Scientist: The target is 4-oxalocrotonate tautomerase: MAQIKIYGVREQLNPVKEQLSEVIHSCVVDAFELPADKKFHRFFPMSREDFRFPDGRTDRYTVIEISIFEGRTVEAKKQLIRLLFERIQHTLHVSSQDVEITIFETPQHNWGIRGLPGDELALGYKVNI

The starting antibody Fv is: VH: EVQLVQSGAEVKKPGSSVKVSCKASGYSFKSARYSWVRQAPGQGLEWMGVIIPILNLTNYAQKFQGRVTITADESTSTAYMELSSLRSEDTAVYYCARNGGTRAANLAYWGQGTLVTVSS VL: NFMLTQPHSVSESPGKTVTISCTRSSGSITEQRVQWYQQRPGSAPTTVIYEDSKRPSGVPDRFSGSIDSSSNSASLTISGLKTEDEADYYCQSRDWITQAIVFGGGTKLTVL

Here is the predicted structure of the unmutated complex.
Amino acid sequence: MAQIKIYGVREQLNPVKEQLSEVIHSCVVDAFELPADKKFHRFFPMSREDFRFPDGRTDRYTVIEISIFEGRTVEAKKQLIRLLFERIQHTLHVSSQDVEITIFETPQHNWGIRGLPGDELALGYKVNI
Amino acid sequence: EVQLVQSGAEVKKPGSSVKVSCKASGYSFKSARYSWVRQAPGQGLEWMGVIIPILNLTNYAQKFQGRVTITADESTSTAYMELSSLRSEDTAVYYCARNGGTRAANLAYWGQGTLVTVSS
Amino acid sequence: NFMLTQPHSVSESPGKTVTISCTRSSGSITEQRVQWYQQRPGSAPTTVIYEDSKRPSGVPDRFSGSIDSSSNSASLTISGLKTEDEADYYCQSRDWITQAIVFGGGTKLTVL
Repeated sequence: MAQIKIYGVREQLNPVKEQLSEVIHSCVVDAFELPADKKFHRFFPMSREDFRFPDGRTDRYTVIEISIFEGRTVEAKKQLIRLLFERIQHTLHVSSQDVEITIFETPQHNWGIRGLPGDELALGYKVNI
Repeated sequence: EVQLVQSGAEVKKPGSSVKVSCKASGYSFKSARYSWVRQAPGQGLEWMGVIIPILNLTNYAQKFQGRVTITADESTSTAYMELSSLRSEDTAVYYCARNGGTRAANLAYWGQGTLVTVSS
Repeated sequence: NFMLTQPHSVSESPGKTVTISCTRSSGSITEQRVQWYQQRPGSAPTTVIYEDSKRPSGVPDRFSGSIDSSSNSASLTISGLKTEDEADYYCQSRDWITQAIVFGGGTKLTVL
């Protein structure tokens, strides 16, 4: 499970949000081997007044917050971060200086999914390492 | 049902190029991933590269970097592989393969193959 | 990249069980899911196992896949062997760093 929030300046984010969603999902699929149909993305286009960032960033500054089940290896999480920077820059031409990423891990039993605690689900994929 | 139909066999001279086509049907073209895999006579499968058309993203095997170009034409639902500076050891059957909708690594659908013969 | 090593050939009688190994040279076999392909002469490969142990629709349940992390290997097991199972079999995984697809060298299965 990967629940993803994407924040940016409205005028910059809105035109690219479909393509950005595809890029982000491709990275999660390739780093975590998740199903291609498990896309859970929320876009938060913000006014410039509400979206503050230091000098050295541009109006293309984008914040990505990724919530996942606890248990992925350090190497897989680092690979997700590398793929995100590489593919966002390649496909959308957004500099790595304009992208910031945070991964939040939460135990399965702290998730509510399809009416159950997350550790009581029959998953369509294995996450038992 | 997904089908992958490849262009016909080709005979090429050393030093030339070949471009093989792979027409996809039965599924949305640009949401899938298309790999190219070759097999020399009596030999195993060798991955050459992949394109993700919706991202305009390619990834090539190191052995073919600089000689292979993989492209896609969304209007015709066709992927292409071009191999340049051909040598006799490039004689092989060239397959296109589509990743399944679930994983990047699963080559779920295969074209029929295209024999490319490189001879003087 | 790592290599996937398979035996060059295996043989067994109809009705018996055969196991084809696929050993990863560096890094853990558990880093990425393993697929298995069957290729009959003159034909394109077809998937018989994906994601370590899953069968596509239409593949008989006598085909099974497994992972052994202690030997750093994957295995394809075919029980109740039939003459139509005579083919080449390839394991396949992916390099996490390069994103490259890696095939094993292939195993010729003969059903005697």

Where do they meet?

Colleague: Structures and outcomes here are all predictions, with nothing measured. Numbering runs sequentially along each chain. VH CDR-H2 lies against target helices around Glu22, Val23, Arg87 and His90. VH Arg33 and VL Arg94 reach target Asp30, VH CDR-H3 and VL CDR-L1 meet the target loop beginning at Glu33, and VL CDR-L3 extends to target Gln79.

Scientist: The first trial changes VL Arg33 to Tyr and VL Gln99 to Lys. Does it gain or lose affinity?

Colleague: It loses a great deal of predicted affinity. VL Arg33 lies against target Glu33 and Lys126, and VL Gln99 against target Asp30. The variant has no reliable placement, so its contacts cannot tell us which change hurts. The start remains the working design.

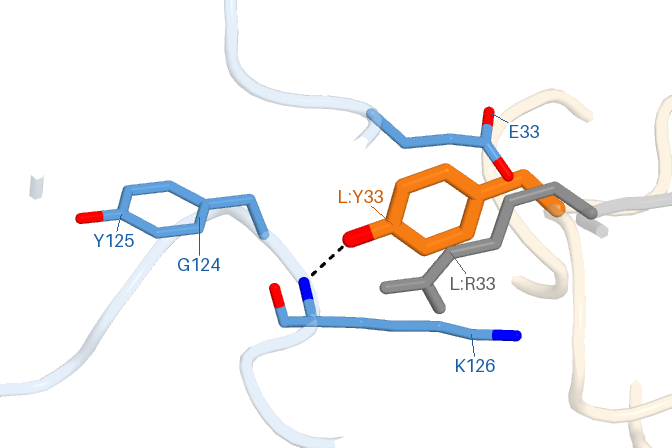
VL Arg33 to Tyr, with the old side chain gray, the new one orange, and target Glu33, Gly124, Tyr125 and Lys126 blue. These views use one predicted model apiece and draw its polar contacts as dashes; the text goes by what most predictions agree on, which may be fewer bonds.

Scientist: Choose a label for VH Arg33 to Lys, Ile54 to Asp and Leu57 to Val: beneficial, detrimental or neutral.

Colleague: Strongly detrimental in the prediction, with no dependable complex. Originally, VH Arg33 forms a salt bridge with target Asp30, VH Ile54 rests on target Glu22, and VH Leu57 on target Arg87 and His90. Aspartate beside glutamate could cause repulsion, though any of these changes may contribute.

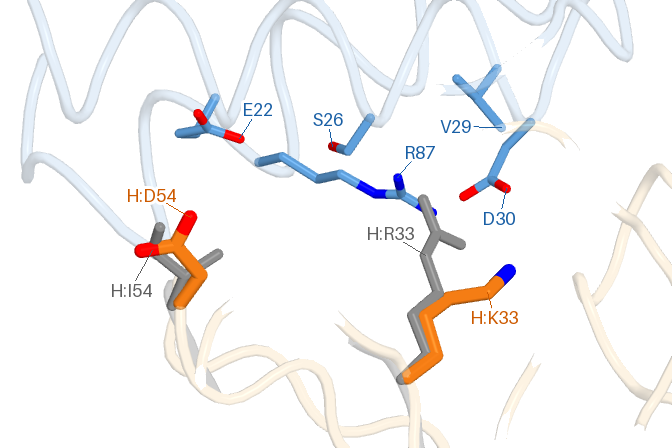
VH Arg33 to Lys and Ile54 to Asp, overlaid on the earlier pose near target Glu22, Asp30 and Arg87.

Scientist: True or false: VH Asn56 to Gly with VL Arg94 to Gly binds less tightly than the working design.

Colleague: True, predicted binding is far weaker, and the pose is uncertain. VH Asn56 hydrogen-bonds to target His90 through its own backbone, which glycine retains. VL Arg94 uses its side chain to bond to the backbone of target Asp30. Losing that side chain may matter, as may the added flexibility.

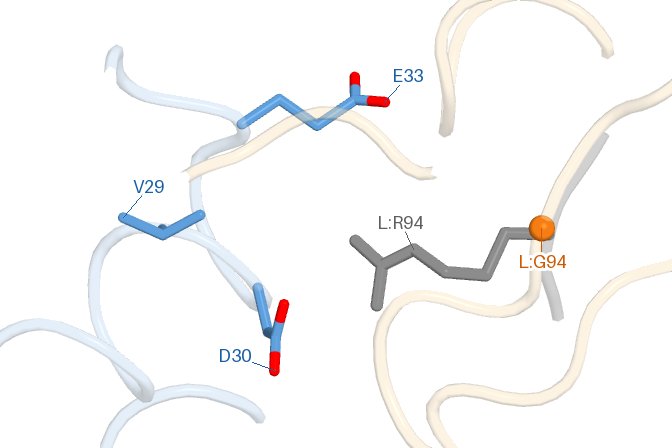
VL Arg94 to Gly, overlaid on the earlier pose near target Val29, Asp30 and Glu33.

Scientist: Would VH Arg103 to His with VL Arg94 to Asn tighten or loosen the grip?

Colleague: Loosen it greatly, as modelled. These arginines hydrogen-bond to the target backbone at Glu33 and Asp30, respectively. Shorter replacements may not reach, although there is no trustworthy pose to confirm that.

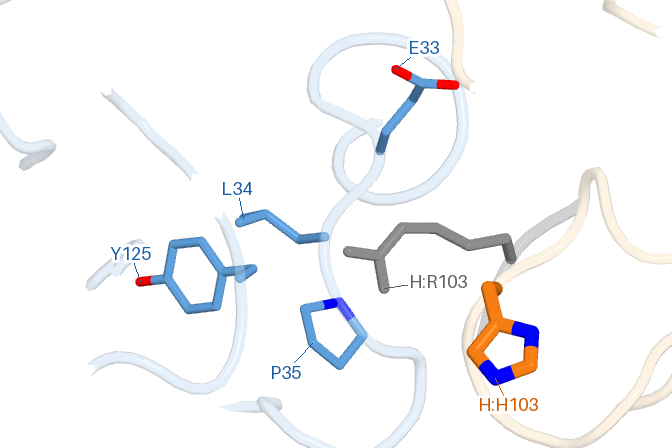
VH Arg103 to His, overlaid on the earlier pose near target Glu33 and Pro35.

Scientist: What is the verdict on VH Gly101 to Glu, VL Gln32 to Arg and VL Ile97 to Arg?

Colleague: Favourable; predicted binding goes up, and this becomes the working design. VL Arg32 keeps glutamine's contact with target Glu33 and adds hydrogen bonds to the backbone of target Asp30 and Ala31, plausibly suiting this acidic patch. The backbone of VL Arg97 bonds to target Gln79, which isoleucine only brushes. VH Glu101 grazes target Ala36 and Asp37, where glycine makes no steady contact. No single change can take the credit.

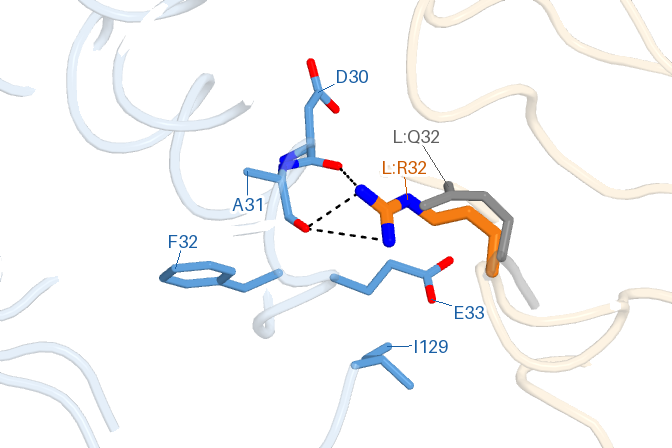
VL Gln32 to Arg beside target Asp30, Ala31 and Glu33.

Scientist: After VH Ile54 to Ala and VL Arg97 to His, does the binder attach better?

Colleague: No, it is expected to attach about as before, so neither change is kept. VH Ala54 gives up the packing against target Glu22 and only skims target Gln19, suggesting that isoleucine's bulk is dispensable. VL His97 preserves the backbone bond to target Gln79.

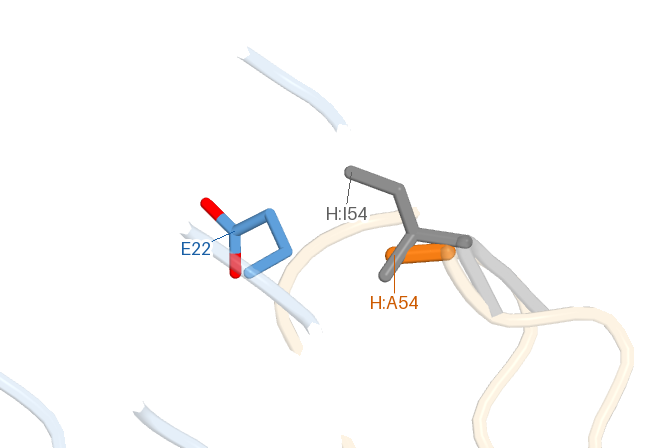
VH Ile54 to Ala beside target Glu22.

Scientist: Does VH Thr102 to Gly with VL Trp96 to Tyr gain or lose affinity?

Colleague: Computed affinity falls sharply, leaving no convincing pose. VH Thr102 pairs backbone to backbone with target Ala36 and touches target Asp37, while VL Trp96 covers target Glu75 and Gln79. Glycine might slacken its loop, or tyrosine might fit poorly; this trial cannot separate them.

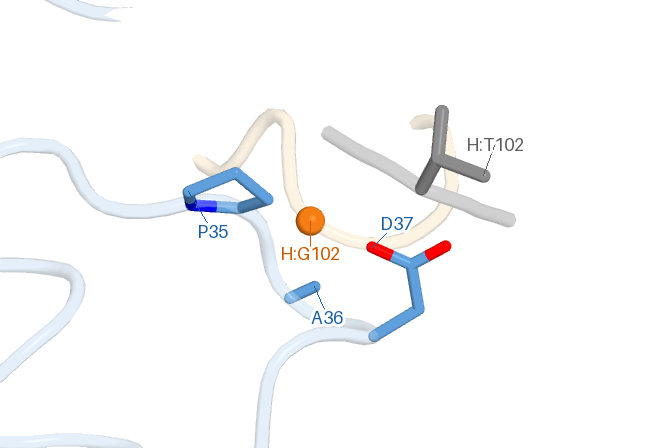
VH Thr102 to Gly, overlaid on the earlier pose near target Pro35, Ala36 and Asp37.

Scientist: Is VH Leu55 to Gln alone beneficial, detrimental or neutral?

Colleague: Severely detrimental to predicted binding. The leucine nestles against target Glu22 and Val23, with its backbone bonded to target Thr91. Glutamine yields no credible placement. A polar amide probably cannot replace the hydrophobic packing against that helix.

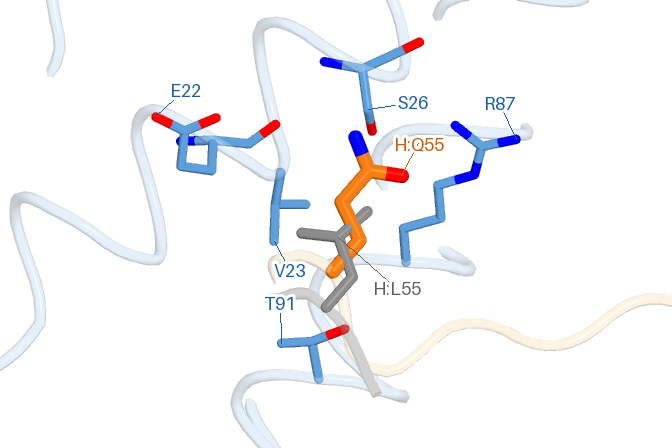
VH Leu55 to Gln, overlaid on the earlier pose near target Glu22, Val23 and Thr91.

Scientist: True or false: combining VH Leu55 to Asn, VL Arg32 to Asn and VL Arg94 to Tyr weakens binding.

Colleague: True, by a wide predicted margin, with the pose unresolved. VH position 55 again turns polar, and both replaced VL arginines normally bond to target Asp30, VL Arg94 also through a salt bridge. Packing and charge pairing may suffer together.

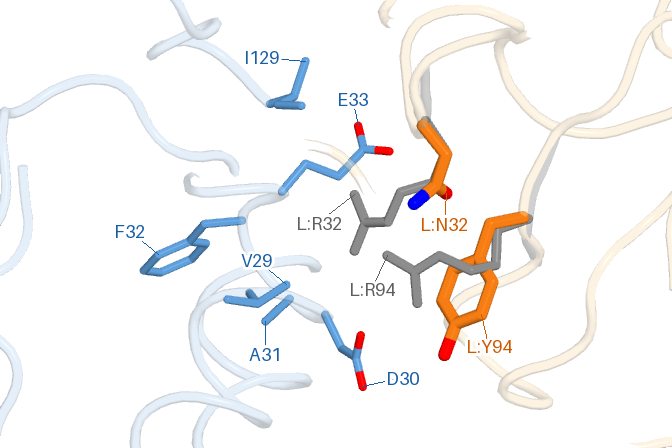
VL Arg32 to Asn and Arg94 to Tyr, overlaid on the earlier pose near target Asp30, Ala31 and Glu33.

Scientist: Would VH Arg33 to Asn, VH Leu55 to Lys and VL Arg97 to Phe tighten or loosen the grip?

Colleague: The modelled grip loosens drastically, and no clear pose emerges. Asparagine cannot keep the salt bridge to target Asp30, and lysine brings charge toward target Val23. Those seem likelier causes than phenylalanine, which could still bond to target Gln79 through its backbone.

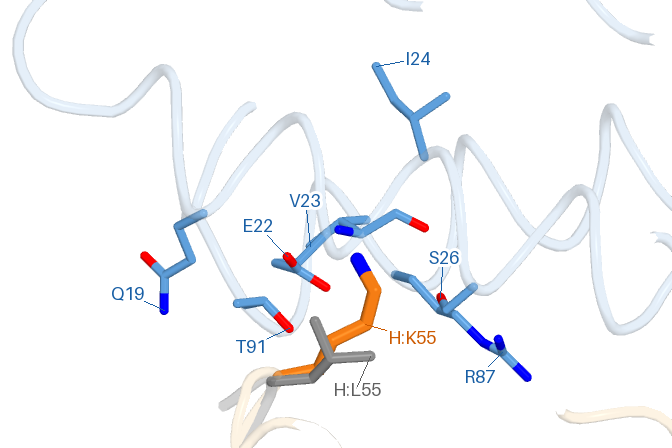
VH Leu55 to Lys, overlaid on the earlier pose near target Glu22, Val23 and Arg87.

Scientist: What verdict would you give VL Trp96 to Leu with VL Arg97 to Ile?

Colleague: Favourable; computed binding rises, and both enter the working design. VL Leu96 keeps tryptophan's contacts with target Glu75 and Gln79 and adds target Ala76, so a smaller aliphatic group may fit this helix better. VL Ile97, the starting residue, retains the backbone bond to target Gln79. Their separate contributions are unknown.

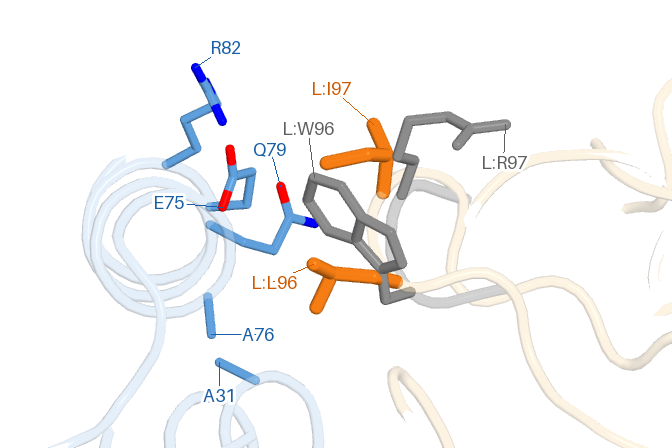
VL Trp96 to Leu and Arg97 to Ile beside target Glu75, Ala76 and Gln79.

Scientist: With VH Ile54 to Glu, VL Glu31 to Leu and VL Arg32 to Tyr, does it attach better?

Colleague: No, it is predicted to attach far less well, without a settled pose. Tyrosine cannot reproduce the salt bridge from VL Arg32 to target Glu33, and VH Glu54 might repel target Glu22. VL Glu31 has only glancing contacts, which say little about its role.

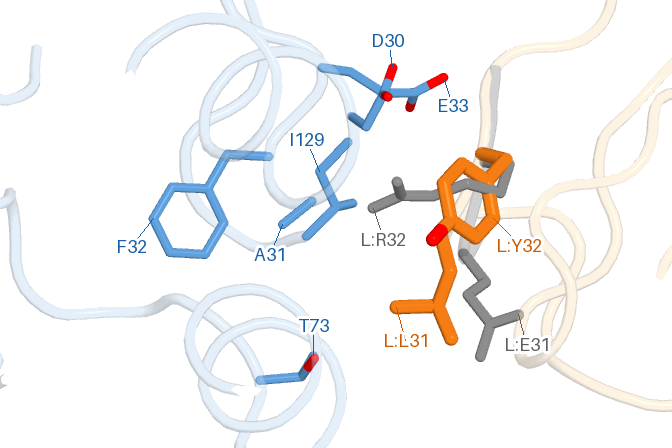
VL Arg32 to Tyr and Glu31 to Leu, overlaid on the earlier pose near target Asp30, Glu33 and Ile129.

Scientist: Does VL Arg33 to Ser gain or lose affinity?

Colleague: It gains predicted affinity and joins the working design. Arginine lies against target Glu33 and Tyr125, bonding to the glutamate's backbone. Serine instead engages that glutamate's side chain with its hydroxyl, while keeping the bond from its own backbone. A compact donor seems to fit better, even though VL Arg32 and Arg94 lose salt bridges to target Glu33 and Asp30, respectively, and VL Arg32 loses its bond to target Asp30.

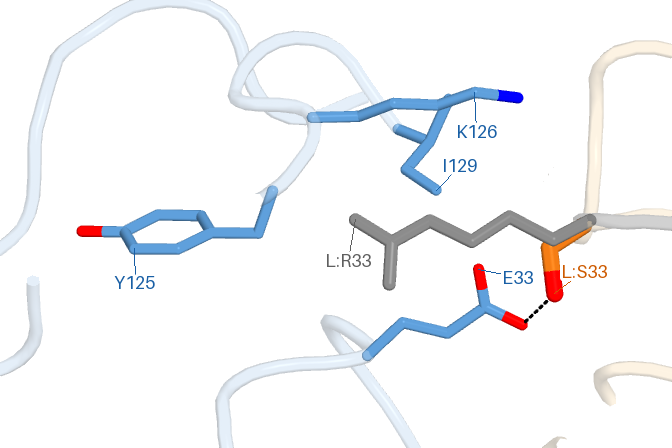
VL Arg33 to Ser beside target Glu33, Tyr125 and Lys126.

Scientist: Which label fits VH Ile54 to Leu with VL Glu51 to Arg: beneficial, detrimental or neutral?

Colleague: Detrimental in the prediction, so neither is kept. VH Leu54 still rests on target Glu22. VL Arg51 turns a faint contact with target Gly124 into a hydrogen bond to its backbone, but VL Lys54 loses its own bond there. That exchange does not clearly explain the decline.

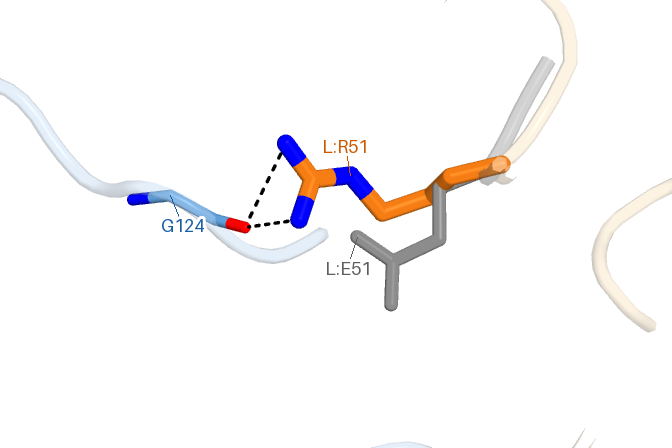
VL Glu51 to Arg beside target Gly124.

Scientist: True or false: VH Leu55 to Ser, VH Leu57 to Asp and VL Arg94 to Tyr together weaken binding.

Colleague: True, expected binding is much weaker, with no reliable pose. The leucines cover target Glu22, Val23, Arg87 and His90, while VL Arg94 now forms a salt bridge with target Glu33. Any attraction between the new aspartate and target Arg87 apparently cannot offset the lost packing and positive charge.

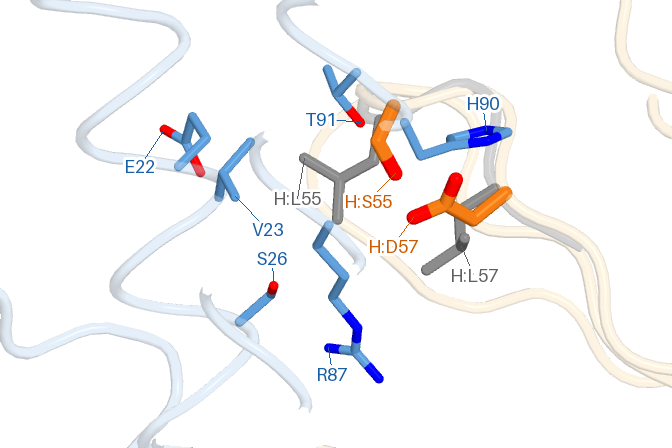
VH Leu55 to Ser and Leu57 to Asp, overlaid on the earlier pose near target Val23, Arg87 and His90.

Scientist: Which design ranks best overall?

Colleague: The one carrying VH Gly101 to Glu with VL Gln32 to Arg, Arg33 to Ser and Trp96 to Leu. It has a confidently modelled interface and is predicted to bind far better than the start: VH: EVQLVQSGAEVKKPGSSVKVSCKASGYSFKSARYSWVRQAPGQGLEWMGVIIPILNLTNYAQKFQGRVTITADESTSTAYMELSSLRSEDTAVYYCARNGETRAANLAYWGQGTLVTVSS VL: NFMLTQPHSVSESPGKTVTISCTRSSGSITERSVQWYQQRPGSAPTTVIYEDSKRPSGVPDRFSGSIDSSSNSASLTISGLKTEDEADYYCQSRDLITQAIVFGGGTKLTVL

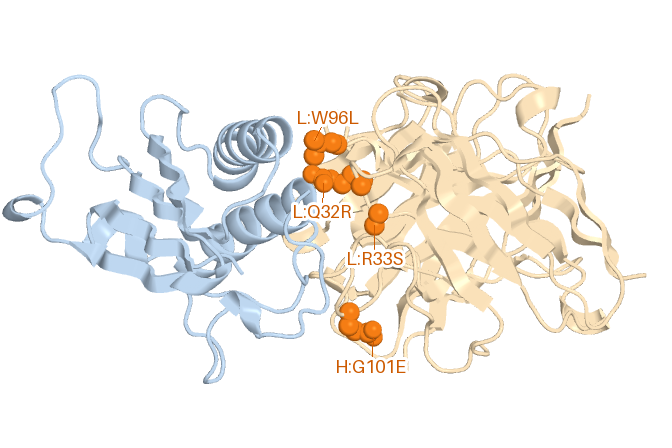
The final complex, with the target pale blue, the binder pale orange and side chains differing from the start as orange spheres.

Scientist: What does this target want from a binder?

Colleague: The predictions favour positive charge and hydrogen-bond donors around target Asp30 and Glu33, supplied by VH Arg33, VL Arg32 and VL Arg94, although these are only varied alongside other changes. At VL position 33, a small serine outperforms arginine.

Against the helices, they favour aliphatic packing from VH Leu55, the best-supported case, and more tentatively VH Leu57 and VL Leu96. Backbone bonds from VH Thr102 and VL position 97 add support, with the latter accepting several side chains.

They argue against polar residues at VH position 55 and, from combined changes only, against acids at VH position 54, glycine at VH position 102 and removing the arginines at VH position 33 and VL positions 32 and 94.